User: What is the target, and how does the starting design sit on it?

Expert: The target is an iron chaperone from the Terrabacteria group, possibly a single domain of it.

Target sequence: MAFYSEFLDQLDNQEHRMVLEKVLDWVSETYPQLGGKIAWKQPMFTDHGTFIIGFSVAKNNFAFTPESVTISKFETQIEKTGYTHTPNIVRVPFDAKIDYELIGKMIEFNIEDKKDYSNFFRK

Starting 93-residue minibinder: SRLEELADLLKRIFAIATENTLQQIAAKISKEDLEALRALAGAFRSPSAQKIARDLADAVEEFKADPEQNSPLEIQVLAPMLIFSAEEELREQ

Computed backbone of the complex, before any changes:
């Protein structure tokens, strides 16, 4: 079973569950080198013990964070999607088109940028 | 320690933000909690964690100002990041 199965089981809306499951499955399948853990009921993907990308959910959208450095780097591309963001998170409406290419670029940037990193989050 | 106090506050904020309705979240995270969060942000050694703690305080303040229009998502994401960071720094002491 995927490490995020209990996170998904708590979603009441089954259409939202299917959307988020598809996203999390895509990350896991596309980047099989990533580890996974649940911290504070939120799935986090890791590489050699460092954080790469994490997910959270609310009623009408989910959020992901690749840390603020990565949001800043991809700010223009995030804005082209129509997603909202803060310096720390990207918010994706459940009824929006999922930009897997953008999510993948953020993951790939973090994998390379943090390849020699030893702390869980950037300091 | 101040960092232990901050970790306890963050856990309380996270529990409130994930286990309540929007109006309850706004009511249960008090003005005193917000002031404590800002006062304790400097307990982190990491500059990034200090900034994220201030961003969390701003997110809480913004949410409380209009809970019907604002999402608790940033609170839900940042509080665990800070809890993890605080526990990491406590282990390194």
């Amino acid at each position: 079973m995927a490490f995020y199965s209990e996170f998904l089981d708590q979603l009441d809306n089954q259409e939202h569950r299917m959307v988020l499951e598809k996203v999390l499955d895509w990350v896991s399948e596309t980047y099989p080198q990533l580890g996974g853990k649940i911290a504070w009921k939120q799935p986090m993907f890791t590489d050699h013990g460092t954080f790469i990308i994490g997910f959270s959910v609310a009623k009408n959208n989910f959020a992901f964070t690749p840390e603020s450095v990565t949001i800043s780097k991809f700010e223009t591309q995030i804005e082209k999607t129509g997603y909202t963001h803060t310096p720390n998170i990207v918010r994706v409406p459940f009824d929006a088109k999922i930009d897997y290419e953008l999510i993948g670029k953020m993951i790939e940037f973090n994998i390379e940028d943090k390849k020699d990193y030893s702390n869980f989050f950037r300091k | 320690s101040r960092l232990e106090e901050l970790a306890d506050l963050l856990k309380r904020i996270f529990a409130i933000a994930t286990e309540n309705t929007l109006q309850q979240i706004a009511a249960k995270i008090s003005k005193e909690d917000l002031e404590a969060l800002r006062a304790l942000a400097g307990a982190f050694r990491s500059p990034s964690a200090q900034k994220i703690a201030r961003d969390l305080a701003d997110a809480v303040e913004e949410f409380k100002a209009d809970p019907e229009q604002n999402s608790p998502l940033e609170i839900q994401v940042l509080a665990p990041m800070l809890i993890f960071s605080a526990e990491e720094e406590l282990r390194e002491q």

All structures and binding outcomes here are computed, not measured. The binder's fifth helix makes most of the contacts, running from the target's strands around Ser56 to its loop at Phe120 and Phe121. Helix 1 leans on target Trp40, while helix 4 reaches target Asn88 and Lys123. Each candidate is compared with its parent, the best design so far.

User: What happens on changing binder glutamate 88 to isoleucine?

Expert: Glu88, in helix 5, hydrogen-bonds to the backbone of target Phe120. The modelled interface deteriorates. Isoleucine only grazes Phe120, and its inability to hydrogen-bond is the likely cost.

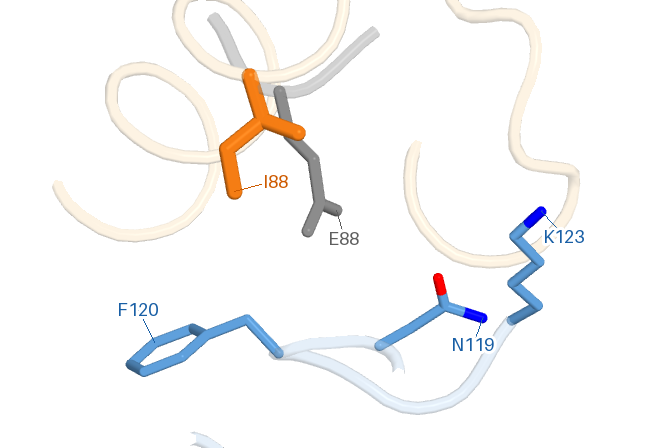
Glutamate 88 to isoleucine near target Asn119, Phe120 and Lys123, with the old side chain gray, the new one orange and target residues blue. In every panel, a dashed line is a polar contact in that particular model; only those that persist from model to model count as bonds in the text.

User: And aspartate 55 to glutamate?

Expert: Asp55, in helix 4, hydrogen-bonds to target Asn88. This replacement is predicted to weaken binding. Glutamate keeps that bond and adds contact with target Pro87, but binder Glu88 loses its backbone bond, perhaps because the longer side chain nudges the fit.

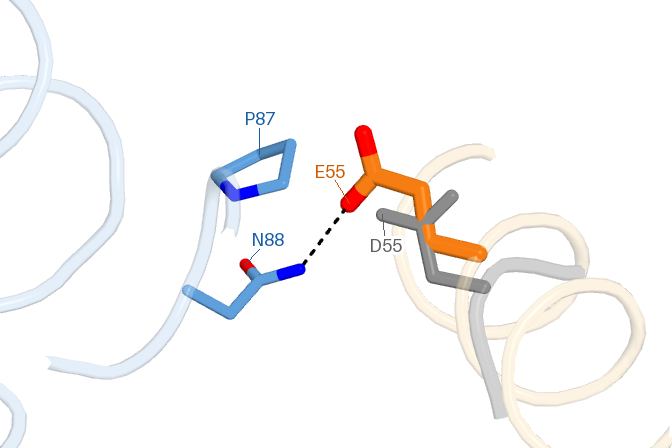
Aspartate 55 to glutamate beside target Pro87 and Asn88.

User: What about phenylalanine 84 to glutamine, with glutamate 88 to arginine?

Expert: Phe84, in helix 5, rests against target Phe120 and Phe121, next to Glu88's backbone bond. The candidate underperforms in silico. The binder shifts, Gln84 only brushes target Asn119 and Phe121, and Arg88 lies against target Lys123. Lost nonpolar packing or neighboring positive charges could be responsible.

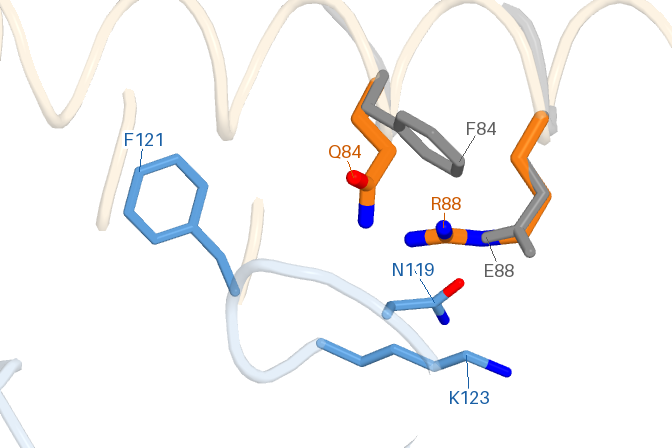
Phenylalanine 84 to glutamine and glutamate 88 to arginine near target Asn119, Phe121 and Lys123, with the old binder overlaid on the new pose.

User: Glutamate 88 to aspartate?

Expert: With the same bond to target Phe120 at stake, predicted binding is about unchanged, and the parent stays. Aspartate forms a salt bridge with target Lys123 instead, which probably compensates.

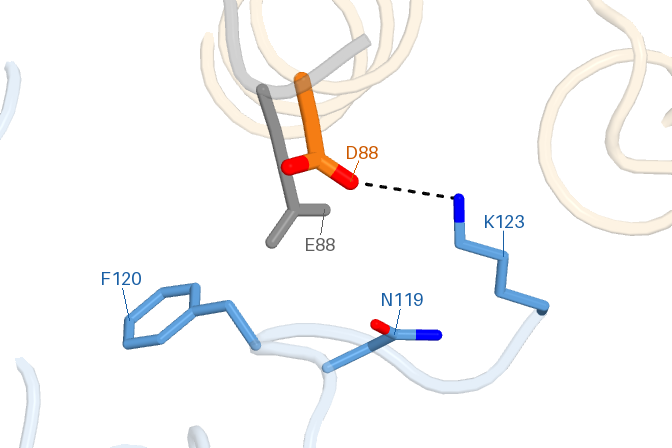
Glutamate 88 to aspartate near target Asn119, Phe120 and Lys123.

User: And glutamate 88 to alanine?

Expert: Trading that hydrogen-bonding side chain for a methyl group is predicted to diminish binding. Alanine makes no lasting target contact. The position appears to prefer an acid.

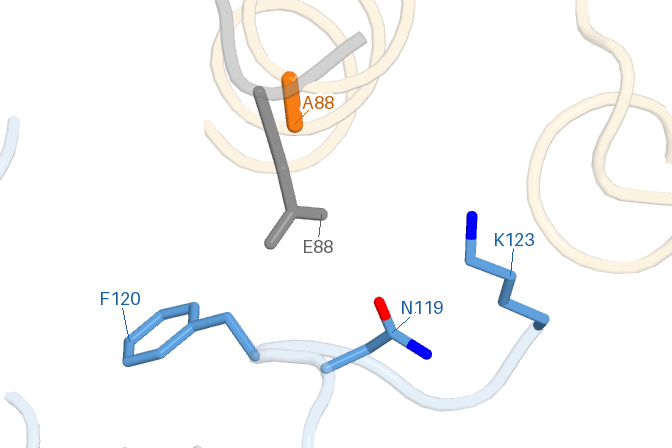
Glutamate 88 to alanine near target Asn119, Phe120 and Lys123.

User: How about serine 48 to tryptophan, with isoleucine 83 to leucine?

Expert: Ser48, in helix 4, touches target Lys123, and Ile83, in helix 5, touches target Trp40. The modelled interface deteriorates sharply. Trp48 still meets Lys123, but Leu83 loses contact, and binder Val77 leaves target Thr65. Either tryptophan's bulk or leucine's different branching might be the cause.

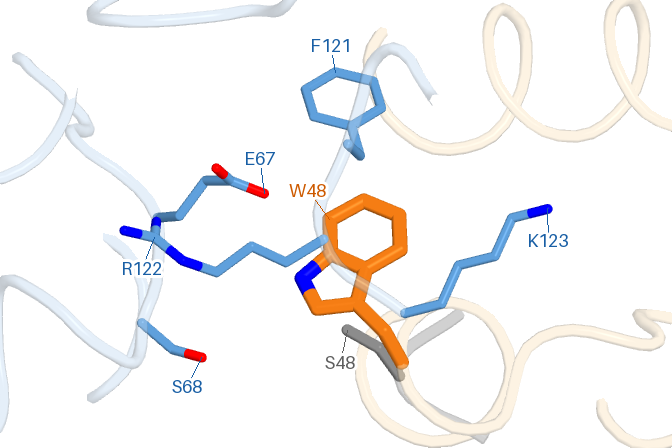
Serine 48 to tryptophan near target Glu67, Ser68, Arg122 and Lys123.

User: Serine 71 to lysine?

Expert: Ser71, in a binder loop, only skims target Ala58. The candidate underperforms in silico. Lysine grazes target Arg91, and binder Glu92 gains a hydrogen bond to target Asn119. Repulsion from Arg91 is possible, but the contacts offer no clear explanation.

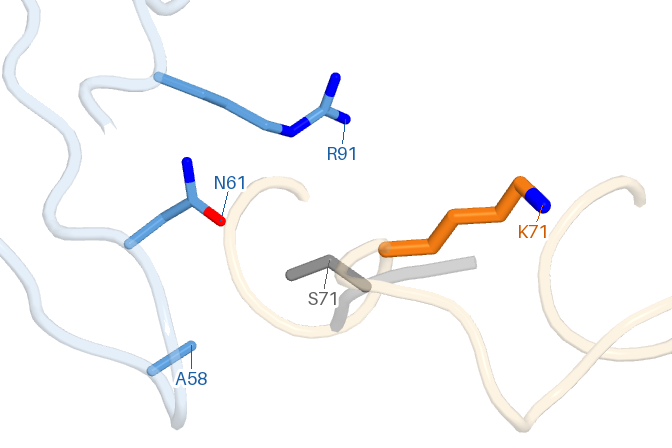
Serine 71 to lysine near target Ala58, Asn61 and Arg91.

User: What does glutamate 87 to alanine do?

Expert: Glu87, in helix 5, makes glancing contact with target Trp40. The modelled interface holds roughly level, so the parent is kept. Ala87 and binder Lys11 both fall out of contact with Trp40, suggesting that these peripheral touches contribute little.

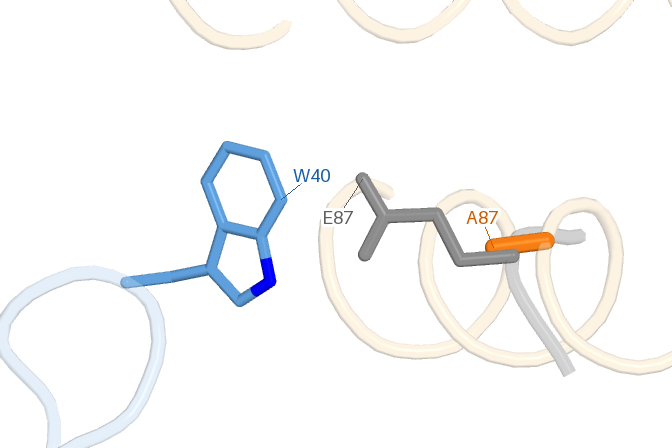
Glutamate 87 to alanine beside target Trp40.

User: Leucine 73 to phenylalanine?

Expert: Leu73, in helix 5, nestles among target Ser56, Val57, Ala58, Asn61, Phe62, Ala63 and Arg91. The replacement is predicted to weaken binding greatly. The ring settles toward target Gln42, Phe55 and Thr65, the binder moves, and its Val77 and Ile83 lose contacts. Phenylalanine seems too large for leucine's spot.

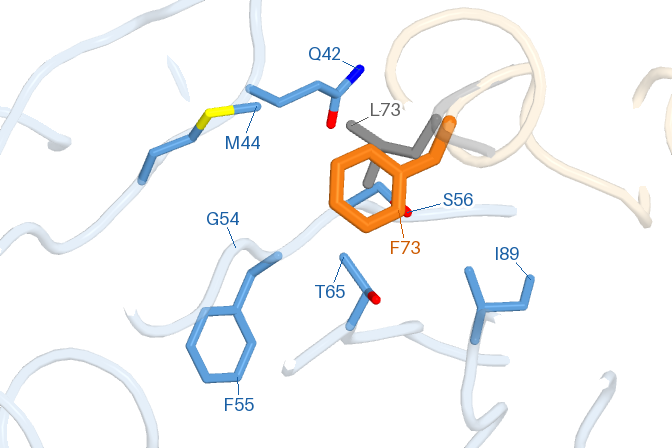
Leucine 73 to phenylalanine near target Gln42, Phe55, Ser56 and Thr65, with the old binder overlaid on the new pose.

User: What about phenylalanine 14 to leucine, with serine 48 to asparagine?

Expert: Phe14, in helix 1, lies against target Trp40, and Ser48 against target Lys123. The modelled interface improves, making this the new parent. Both contacts persist, and Asn48 adds a hydrogen bond to the backbone of target Arg122. Binder Gln76 also gains bonds to target Ser56 and the Val57 backbone. These bonds plausibly help, though neither replacement can be credited alone.

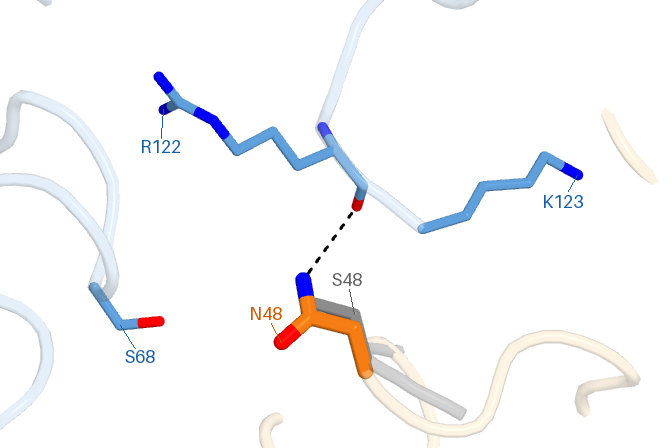
Serine 48 to asparagine near target Ser68, Arg122 and Lys123.

User: Leucine 73 to alanine?

Expert: Leu73 still sits between target Ser56, Ala63 and Arg91. This candidate underperforms in silico by a wide margin. Alanine merely brushes target Ile89, and binder Gln76 and Glu88 lose hydrogen bonds. With larger and smaller side chains both faring poorly, leucine looks like a size-matched anchor.

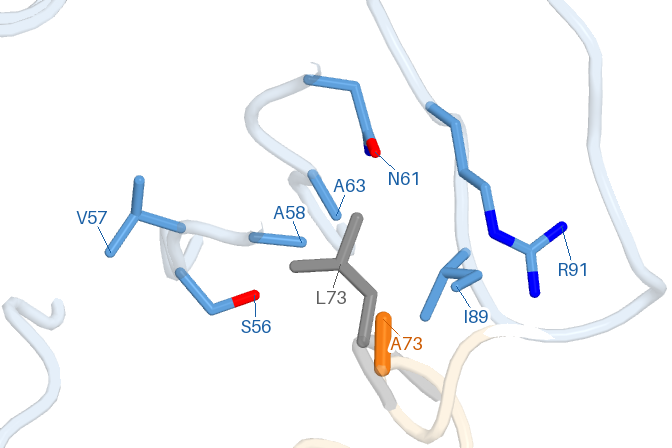
Leucine 73 to alanine among target Ser56, Val57, Ala58, Ala63, Ile89 and Arg91.

User: And glutamate 74 to valine?

Expert: Glu74, in helix 5, hydrogen-bonds to target Thr86 and Asn88, touches Ile89 and forms a salt bridge with Arg91. The replacement is predicted to diminish binding substantially. Valine retains only the Ile89 contact, and binder Leu73 loses some packing. This polar patch probably needs the carboxylate.

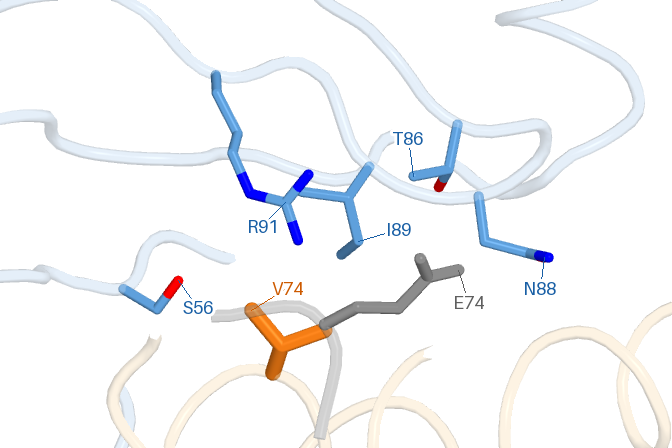
Glutamate 74 to valine near target Thr86, Asn88, Ile89 and Arg91.

User: Asparagine 48 to histidine?

Expert: Asn48 bonds to the backbone of target Arg122 and touches Lys123. The modelled interface deteriorates markedly. Histidine keeps only the Lys123 contact, and binder Gln76 loses both its bonds. The ring likely cannot reproduce the amide's hydrogen-bonding geometry.

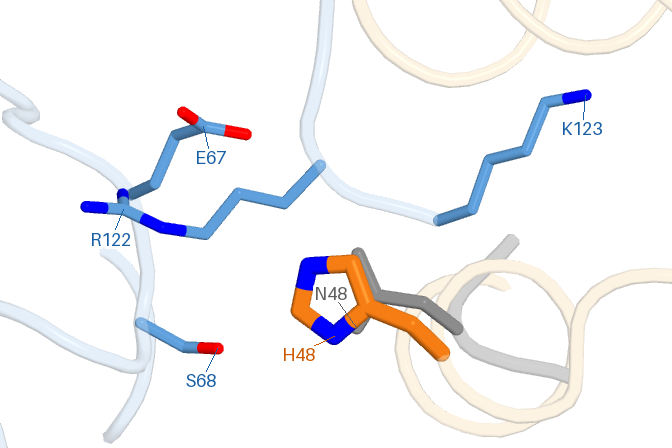
Asparagine 48 to histidine near target Glu67, Ser68, Arg122 and Lys123.

User: Glutamate 88 to arginine, with glutamate 92 to aspartate?

Expert: In this parent, Glu88 bonds to target Asn119 and the Phe120 backbone, while Glu92, further along helix 5, pairs with target Lys123. The pair is predicted to weaken binding severely. Neither new residue holds a target contact. Reversed charge, shorter reach or both may detach this end of the helix.

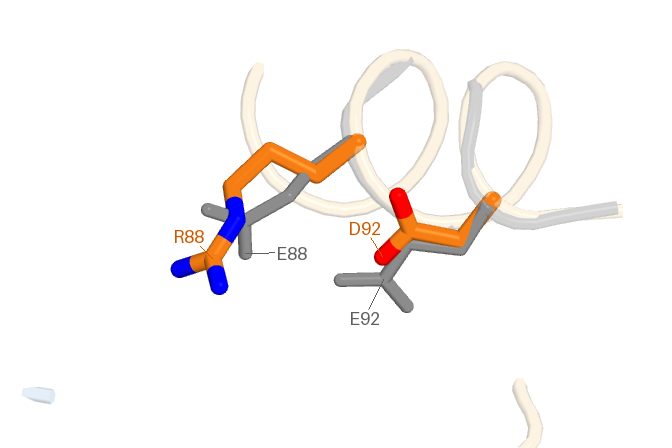
Glutamate 88 to arginine and glutamate 92 to aspartate, with the old binder overlaid on the new pose and no target residue near enough to draw.

User: Methionine 81 to leucine, with glutamate 92 to methionine?

Expert: Met81, in helix 5, rests on target Phe121, and Glu92 has its salt bridge to target Lys123. The candidate underperforms badly in silico. Leu81 still meets Phe121, but Met92 finds no partner, the binder shifts, and its Asn48 disengages. The missing salt bridge may matter, though the two effects cannot be separated.

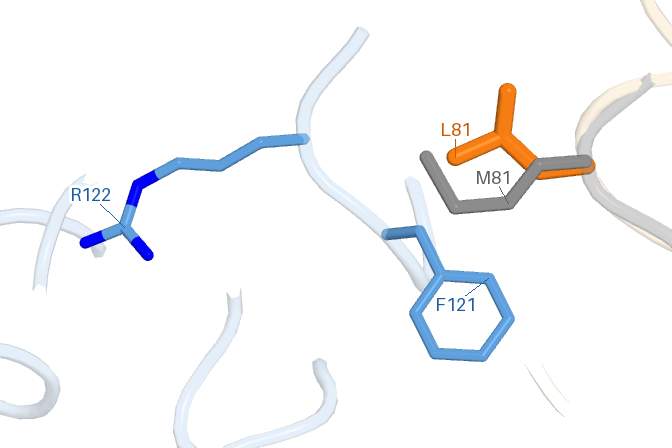
Methionine 81 to leucine near target Phe121 and Arg122, with the old binder overlaid on the new pose.

User: And phenylalanine 84 to leucine?

Expert: Phe84 now touches target Trp40, Phe120 and Phe121. This replacement is predicted to boost binding and is carried forward. Leucine keeps those partners and adds target Ala39 and Met44, while binder Pro80 reaches target Gln42. The smaller side chain probably settles more snugly into this nonpolar cluster.

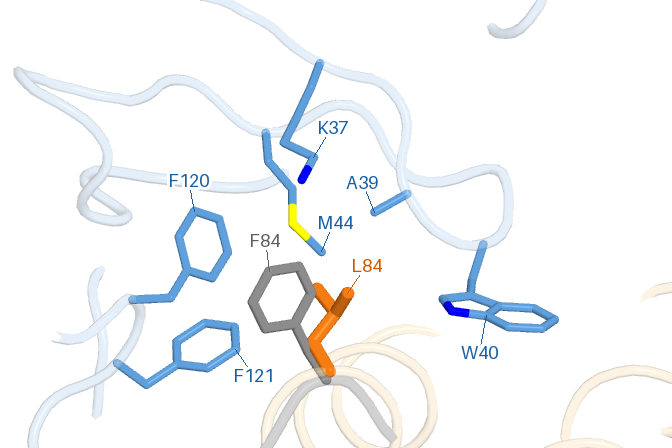
Phenylalanine 84 to leucine among target Ala39, Trp40, Met44, Phe120 and Phe121.

User: Which design is best overall?

Expert: That last candidate, carrying Leu14, Asn48 and Leu84. It far outperforms the starting design in silico, and its interface is predicted with confidence.

Final sequence: SRLEELADLLKRILAIATENTLQQIAAKISKEDLEALRALAGAFRSPNAQKIARDLADAVEEFKADPEQNSPLEIQVLAPMLILSAEEELREQ

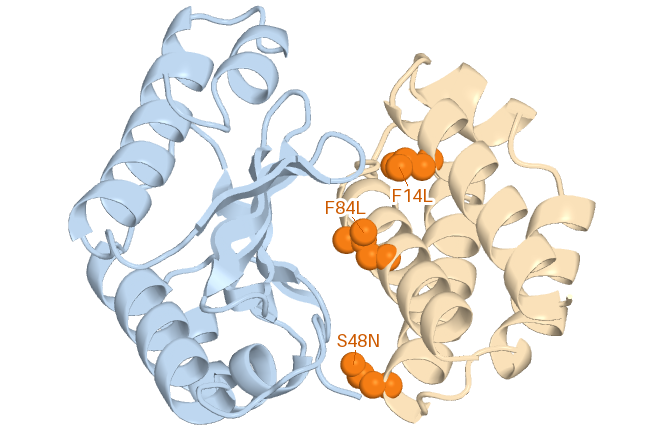
The final complex, with the target pale blue, the binder pale orange and side chains that differ from the start as orange spheres.

User: What does this target want from a binder?

Expert: The predictions favor two leucine anchors on helix 5: Leu73 by target Ser56 and Ala63, and Leu84 among target Trp40, Met44, Phe120 and Phe121. Binder Leu14, Val77, Pro80, Met81 and Ile83 supply surrounding nonpolar contact.

They also favor well-placed polar groups: binder Glu74 facing target Thr86, Asn88 and Arg91, an acid at binder position 88 near target Asn119 through Lys123, and binder Asn48 at the target Arg122 backbone. Binder Asp55 and Gln76 add hydrogen bonds, and Glu92 seems worth keeping, though it is never replaced alone.

They argue against resizing binder position 73, removing the charge at 74 or 88, lengthening 55, and placing lysine at 71 or histidine at 48.